How does a small protein grip a surface that mixes oily side chains with charged ones? Burying nonpolar groups is favorable, but any charge or polar group stripped of water needs a new partner. This is the problem posed by our target, a DUF7660 domain-containing protein from Acinetobacter, where aromatic rings and methionines lie among carboxylates and amides.

Here is the target: MNKLNETVEKINTKEDFLEFTQILIEDFSLNKWENNNLADYLEGINSWVDDMDGYFENMKDFDALEKIKKNQLDWKILAKILLAATMYE

And here is the starting minibinder, 67 residues long: QQTIAESLLGVLRQIRKSKDFRLAQRQAVFAARLYGYDAEELKNAETLDELEKAMEKLWREVAAAEQ

Folding the sequences together gives this model.
Amino acid sequence: MNKLNETVEKINTKEDFLEFTQILIEDFSLNKWENNNLADYLEGINSWVDDMDGYFENMKDFDALEKIKKNQLDWKILAKILLAATMYE
Amino acid sequence: QQTIAESLLGVLRQIRKSKDFRLAQRQAVFAARLYGYDAEELKNAETLDELEKAMEKLWREVAAAEQ
């Protein structure tokens, strides 16, 4: 889990995102996810996207917050959504 | 680049100003899990005051370990 969190912060390119998602796929096999089935994972995505603006503000992640306010995404924000969905309930 | 303790302090500050217990609790539990810490006390909190005390305890433990 800490490896994924550190990796997600370094994502800038599509290639970085692909590497991240490979690590995420492997993580499902090695560690227990709180949201460990498709329905719960999709709910995690929905709930996190609904709540993430406040979290980014509190953590002073102003780069992510600015893009989200402009209704924009990048590879890093998408990866953060996928990571949070493993455990956000 | 923030340390984990600095990040958890941000969560604690959000709890202190929050009027939405469930949202504050969900965010606190998430932050603890993201950084690899036990979230049981946060998840078991039933009020903002209990949540704040649990989060302050976690933050202090992490900050001490980072010294």

None of these binders has been made or tested, so the structures and the effects on binding are all predictions.

At the start, the binder's second helix supplies most of the interface. Its F30 sits among the target's W48, Y55, A84, M87 and Y88. A turn away on either side, binder R26 pairs with target D51, and binder R33 with target E34 and E89. The first helix runs past target N58, M59 and K60. Every substitution is made in the binder, and each variant is built from and compared with the best design so far, which we call the reference.

Does S7A strengthen the binder's hold on the target? No, predicted binding stays roughly where it was. This first-helix serine only grazes target M59, and alanine does the same, so the hydroxyl seems to contribute little. The starting design remains the reference.

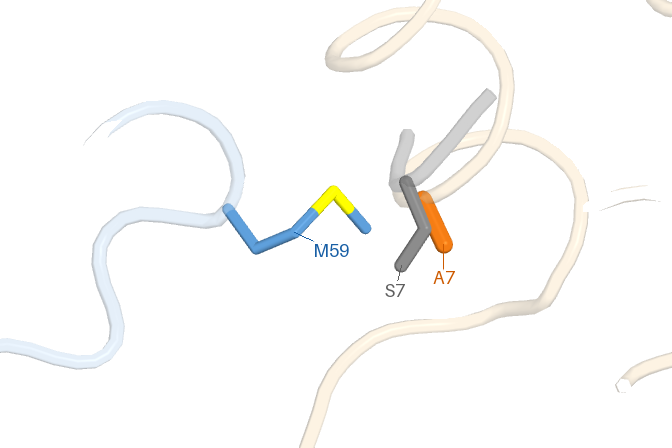
S7A beside target M59, with the old side chain in gray, the new one in orange and the target residue in blue. Here and below, any dashes link polar atoms that lie close in one sampled model; a bond that most other predictions lack is treated as absent in the text.

Is R33K deleterious to binding? Yes, it is predicted to be. Lysine keeps the salt bridges to target E34 and E89, but loses arginine's close fit against E89 and its hydrogen bond to the target backbone at M87. Binder L34 also parts from M87, and new contacts from binder V11 and R26 do not compensate. Charge alone appears insufficient, perhaps because arginine's broad guanidinium group can serve several partners at once. We keep R33.

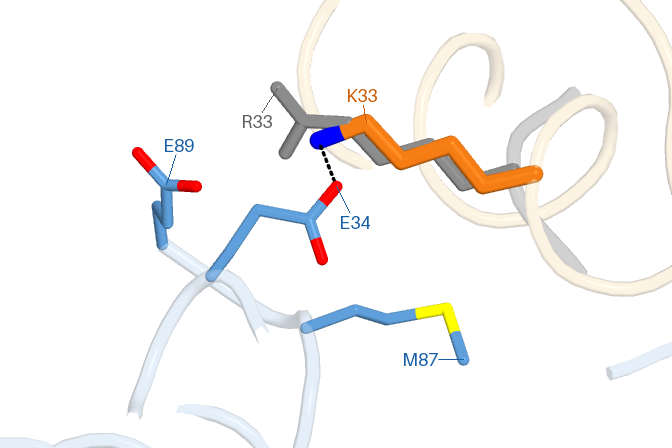
R33K with target E34, M87 and E89.

Is the Q2W variant an improvement over the reference? No, its computed binding is on par. Glutamine, in the loop at the binder's beginning, hardly reaches target M59, whereas tryptophan lies against both M59 and K60. The added contact brings no evident benefit and is not carried forward.

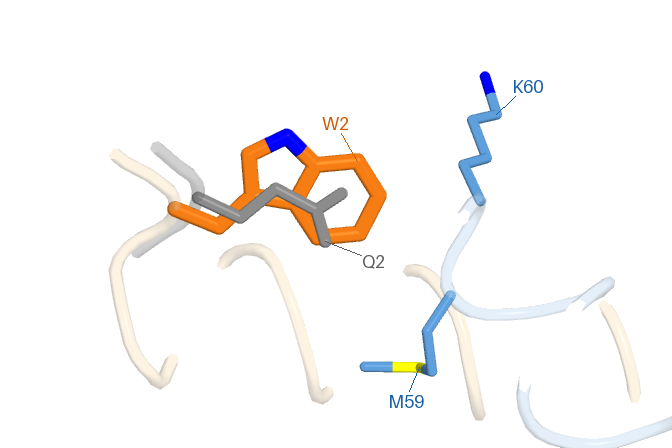
Q2W with target M59 and K60.

What is your verdict on Q2L: a help, a hindrance, or neither? Neither, really, according to the prediction. Leucine skims target M59 much as glutamine does. With amide, aromatic and aliphatic side chains faring alike, this position looks permissive, and Q2 stays.

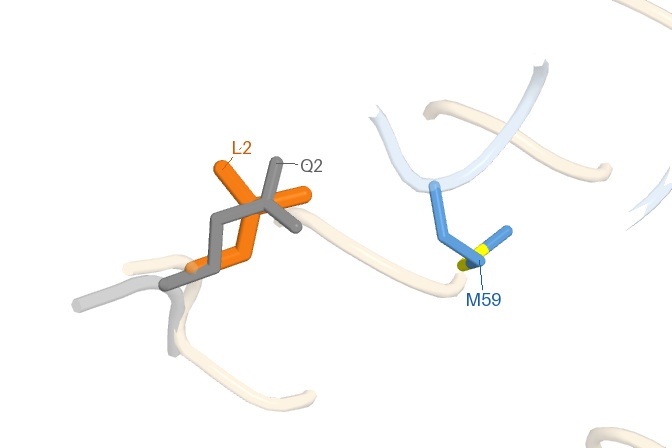
Q2L beside target M59.

Does R26V tighten the hold on the target? No, predicted binding gets much weaker. From the second helix, arginine forms a salt bridge with target D51, hydrogen-bonds to S47 and rests against Y88. With valine, the binder cannot be placed reliably, so there are no new contacts to read. A short, uncharged side chain presumably cannot replace those interactions, and we retain R26.

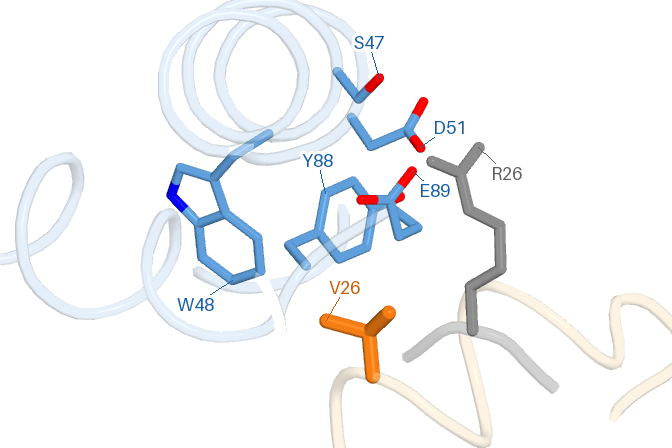
R26V with target S47, W48, D51, Y88 and E89.

Is the combination of Q27M and L34S deleterious? No, it is modelled as neutral. Both positions lie on the second helix. Methionine gives up glutamine's hydrogen bond to target Y88 but spreads across W48, D51, Y55 and Y88. Serine loses leucine's packing with target N5, L83 and M87, while its backbone hydrogen-bonds to N5. A gain may be cancelling a loss, though the pair cannot establish that. Neither is kept.

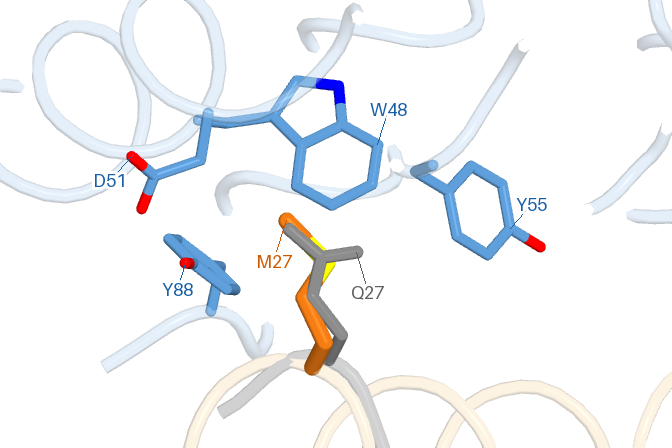
Q27M with target W48, D51, Y55 and Y88.

Does the R22E variant improve on the reference? No, it is expected to bind about as well. Neither residue makes a lasting target contact from this second-helix position, which may be why even a charge reversal is tolerated. The reference is unchanged.

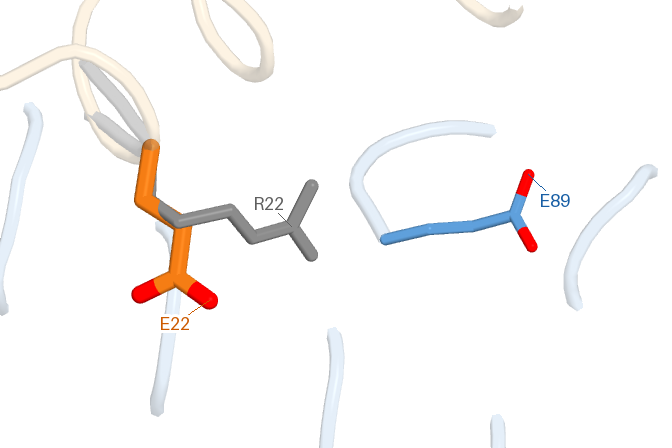
R22E with target E89.

Would you call G10T with R33N a help, a hindrance, or neither? A large hindrance, by prediction. Threonine brings the first helix against target N58 and M59, where glycine scarcely meets N58. Asparagine still touches target M87, but loses the hydrogen bond to its backbone and the salt bridges to E34 and E89. Given the lysine result, losing R33 is the likelier cause, although neither substitution is tried alone. We discard both.

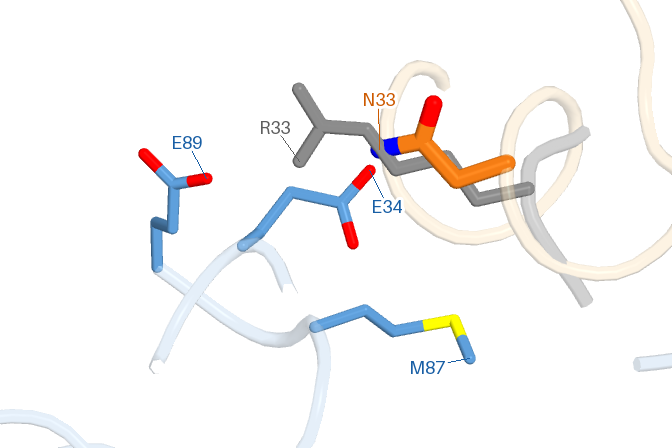
R33N with target E34, M87 and E89.

Does R26E strengthen binding? No, computed binding is far weaker, and no trustworthy arrangement of the complex emerges. Glutamate would bring a negative charge toward target D51, where arginine supplies a positive one, so repulsion is plausible. Recall, however, that neutral valine also fares very badly, so losing arginine's interactions may be explanation enough. R26 stays.

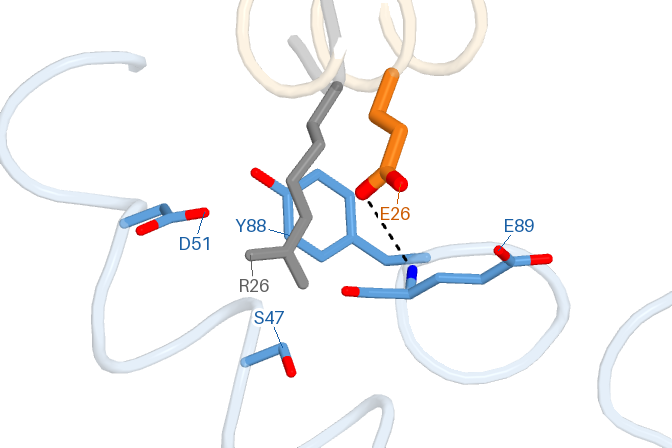
R26E with target S47, D51, Y88 and E89.

Is Y35L harmful to binding? No, its predicted effect is neutral. At the end of the second helix, tyrosine brushes target N2, N5 and M59, and leucine brushes just the asparagines. The ring apparently does little at this edge of the interface, but replacing it offers no advantage, so the reference stands.

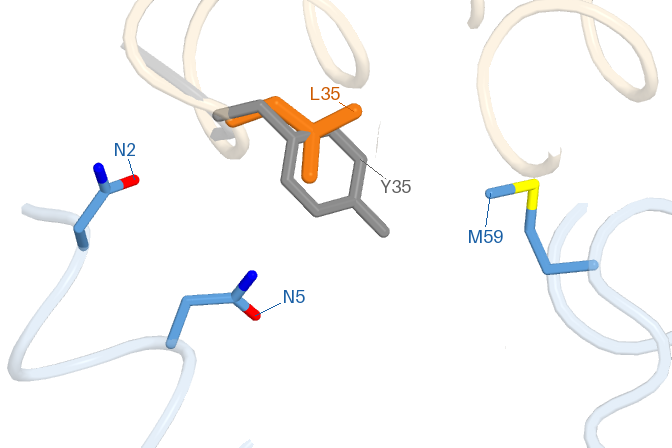
Y35L with target N2, N5 and M59.

Is the R26Q variant an improvement over the reference? No, it is predicted to be a step backward. Glutamine lies against target Y88 and E89 and hydrogen-bonds to the E89 backbone, but the links to D51 and S47 disappear. Binder F30 and R33 also lose contacts, although binder R22 gains a salt bridge to target E89. These replacement interactions may explain why the setback is milder than with valine or glutamate. We keep arginine.

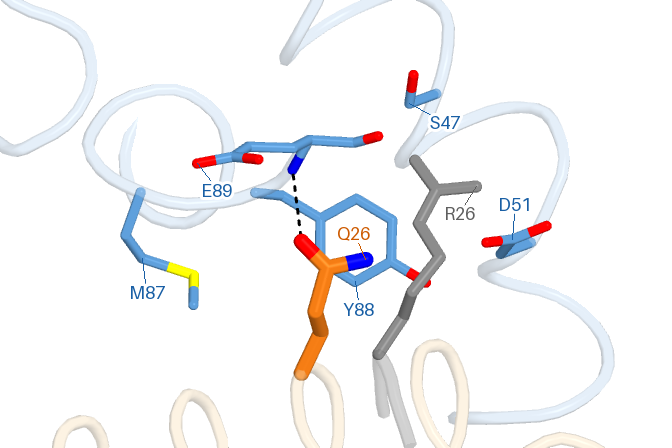
R26Q with target S47, D51, M87, Y88 and E89.

How would you judge G36L: a help, a hindrance, or neither? A hindrance to modelled binding. Glycine, in the loop after the second helix, lightly meets target N2. Leucine reaches target M1, while binder R33 loses its packing with target E89. The contacts do not clearly explain the result. Glycine can adopt backbone angles that strain other residues, and this loop may need that freedom. G36 remains.

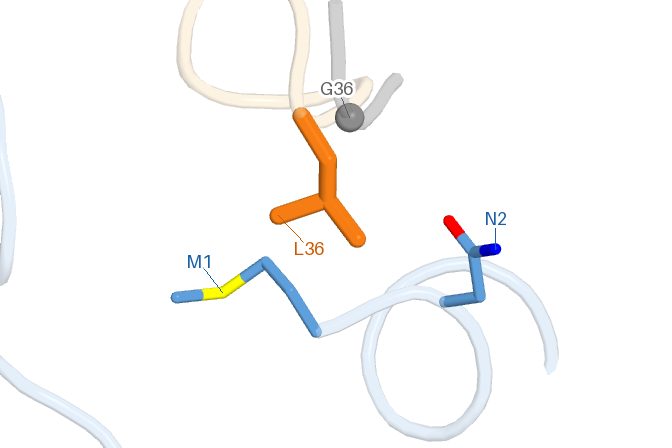
G36L with target M1 and N2.

Do R26F and R33K together strengthen the binder's grip? No, binding is expected to be much weaker, and the binder's position becomes too uncertain to assign contacts. Phenylalanine has aromatic neighbors available on the target but cannot form the salt bridge to D51. Since R33K is already unfavorable alone, both substitutions may contribute, and neither goes forward.

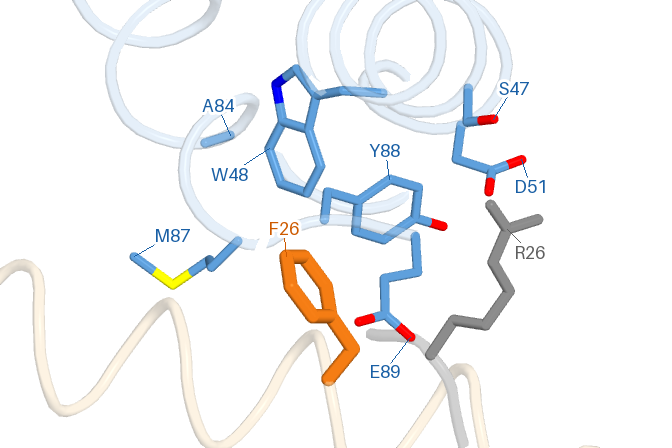
R26F with target S47, W48, D51, A84, M87, Y88 and E89.

Is Q14A deleterious to binding? No, it is predicted to be advantageous. Both side chains rest against target N58 from the first helix, but with alanine, binder V11 also meets target M59. Binder Q27 shifts its hydrogen bond from target Y88 to the backbone of D51, and binder R26 lets go of target S47. Perhaps the smaller residue lets the helices settle more comfortably, though the V11 contact also appears in variants that bring no gain. Q14A becomes the reference.

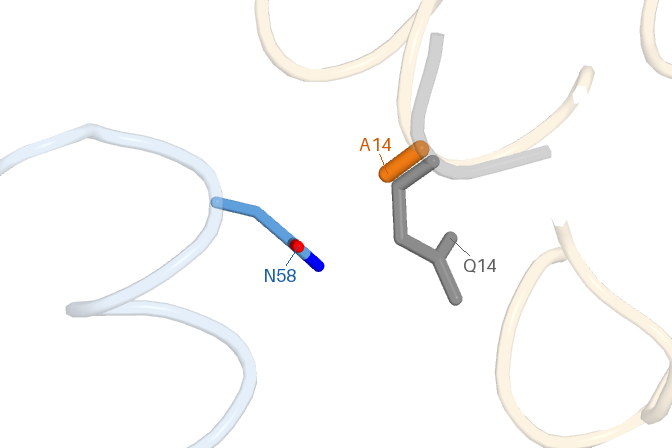
Q14A beside target N58.

Is the Q27F variant an improvement over this reference? Yes, predicted binding improves. Glutamine touches target Y55 and hydrogen-bonds to the D51 backbone, whereas phenylalanine covers D51, G54, Y55 and Y88. A flat ring plausibly suits a surface where a glycine leaves room beside tyrosines. The gain comes even though binder R33 loses its hydrogen bond to target M87 and binder L34 loses its packing there. The reference now carries A14 and F27.

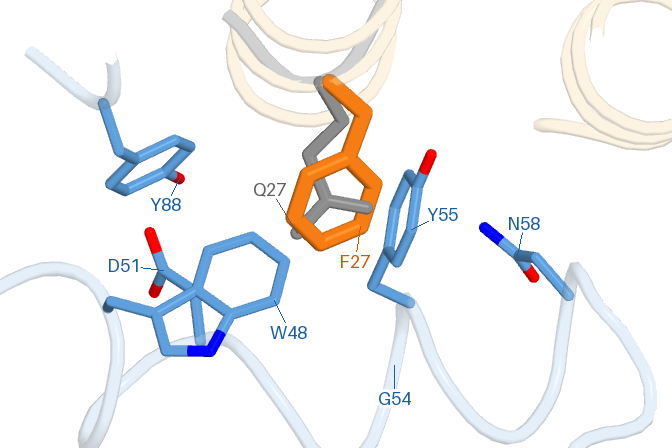
Q27F with target W48, D51, G54, Y55, N58 and Y88.

What do you say to A31S: a help, a hindrance, or neither? Neither, in the computed comparison. Alanine, on the second helix, only just reaches target Y55, and serine forms a hydrogen bond with it. That bond may merely repay the cost of taking the hydroxyl out of water. We keep A31.

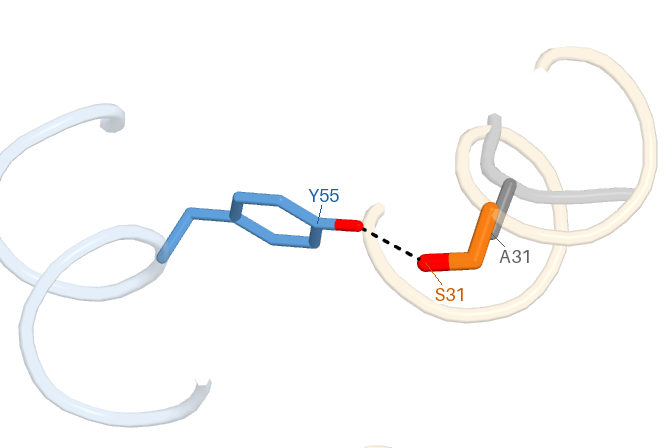
A31S beside target Y55.

Do G10L and Y in place of L34, that is, L34Y, strengthen the hold on the target? Yes, together they strengthen predicted binding. On the first helix, leucine settles against target M59 and K60, where glycine offers only glancing contact with N58 and M59. On the second, tyrosine keeps the packing with target N5 and L83 and extends to M87, although the backbone hydrogen bond to N5 goes. Binder A31 closes on target Y55, and binder R33 regains its bond to the target's M87 backbone. Better burial of the target's methionines is a reasonable explanation, but we cannot divide the credit. Both substitutions join the reference.

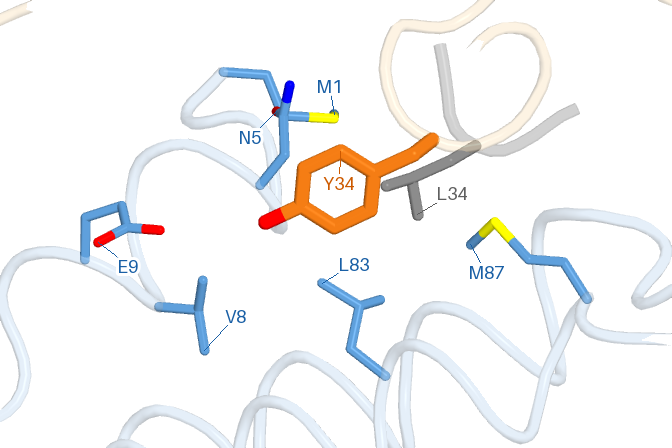
L34Y with target M1, N5, V8, E9, L83 and M87.

Is I4P with K53R deleterious? No, the pair is predicted to be neutral. These positions, in the binder's first and fourth helices, have no persistent contact with the target before or after. Proline usually disrupts a helix, but may be tolerated this near its beginning. Neither substitution is retained.

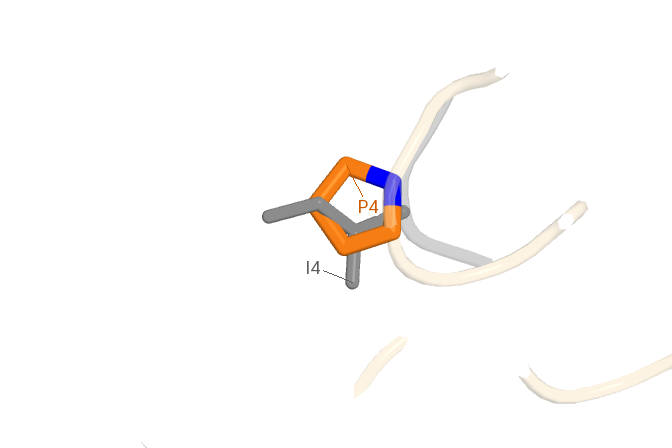
I4P, with no target residue near enough to be drawn.

Is the K17R variant an improvement over the reference? No, its expected binding is on par. Lysine, on the first helix, has no regular partner on the target, while arginine hydrogen-bonds to target N58. Competition from water may leave that bond worth little, and K17 stays.

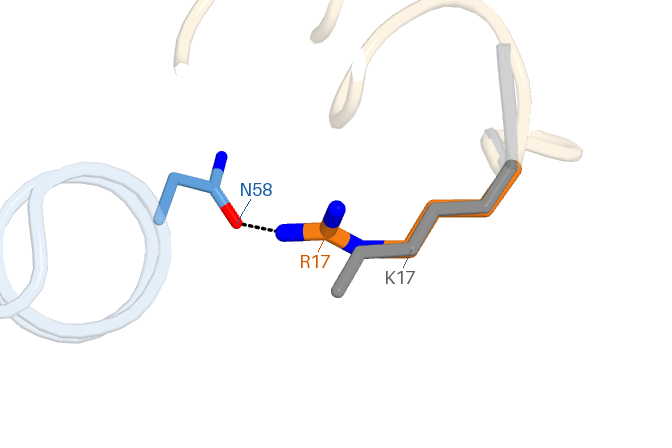
K17R beside target N58.

The best design overall therefore combines G10L, Q14A, Q27F and L34Y. It is predicted to bind far better than the starting design, with a confidently modelled interface.

Its sequence is: QQTIAESLLLVLRAIRKSKDFRLAQRFAVFAARYYGYDAEELKNAETLDELEKAMEKLWREVAAAEQ

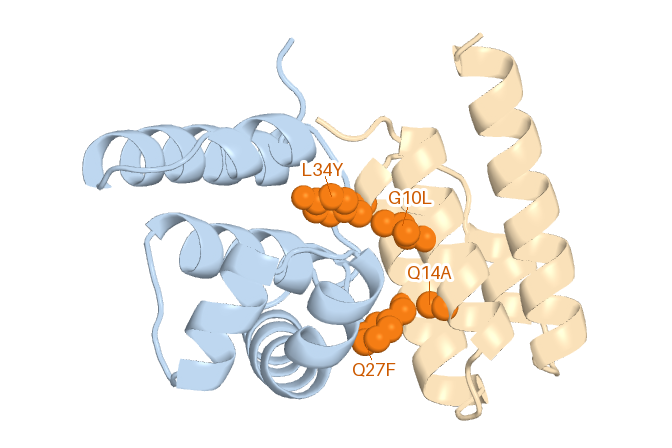
The whole final complex, with the target in pale blue, the binder in pale orange and the side chains that differ from the start as orange spheres.

What, then, does this target want from a binder? The predictions favor a helix with an aromatic center flanked by arginines. Binder F27 and F30 cover the target surface around Y55 and Y88, with F30 also reaching W48, A84 and M87, although its importance is inferred from contacts alone. Binder R26 pairs with target D51, and binder R33 with target E34 and E89. Around this core, the predictions favor a small alanine at binder position 14, facing target N58, and the combination of leucine at 10 and tyrosine at 34, covering target M59 and M87 respectively.

They disfavor every replacement tried for either arginine, even lysine at 33, as well as leucine in place of the binder's loop glycine at 36. Extra hydrogen bonds from binder positions 17 and 31, or extra bulk at 2, bring no clear predicted gain. The favored design keeps its arginines paired with the target's acids and fits nonpolar and aromatic side chains to the surface between and beside them.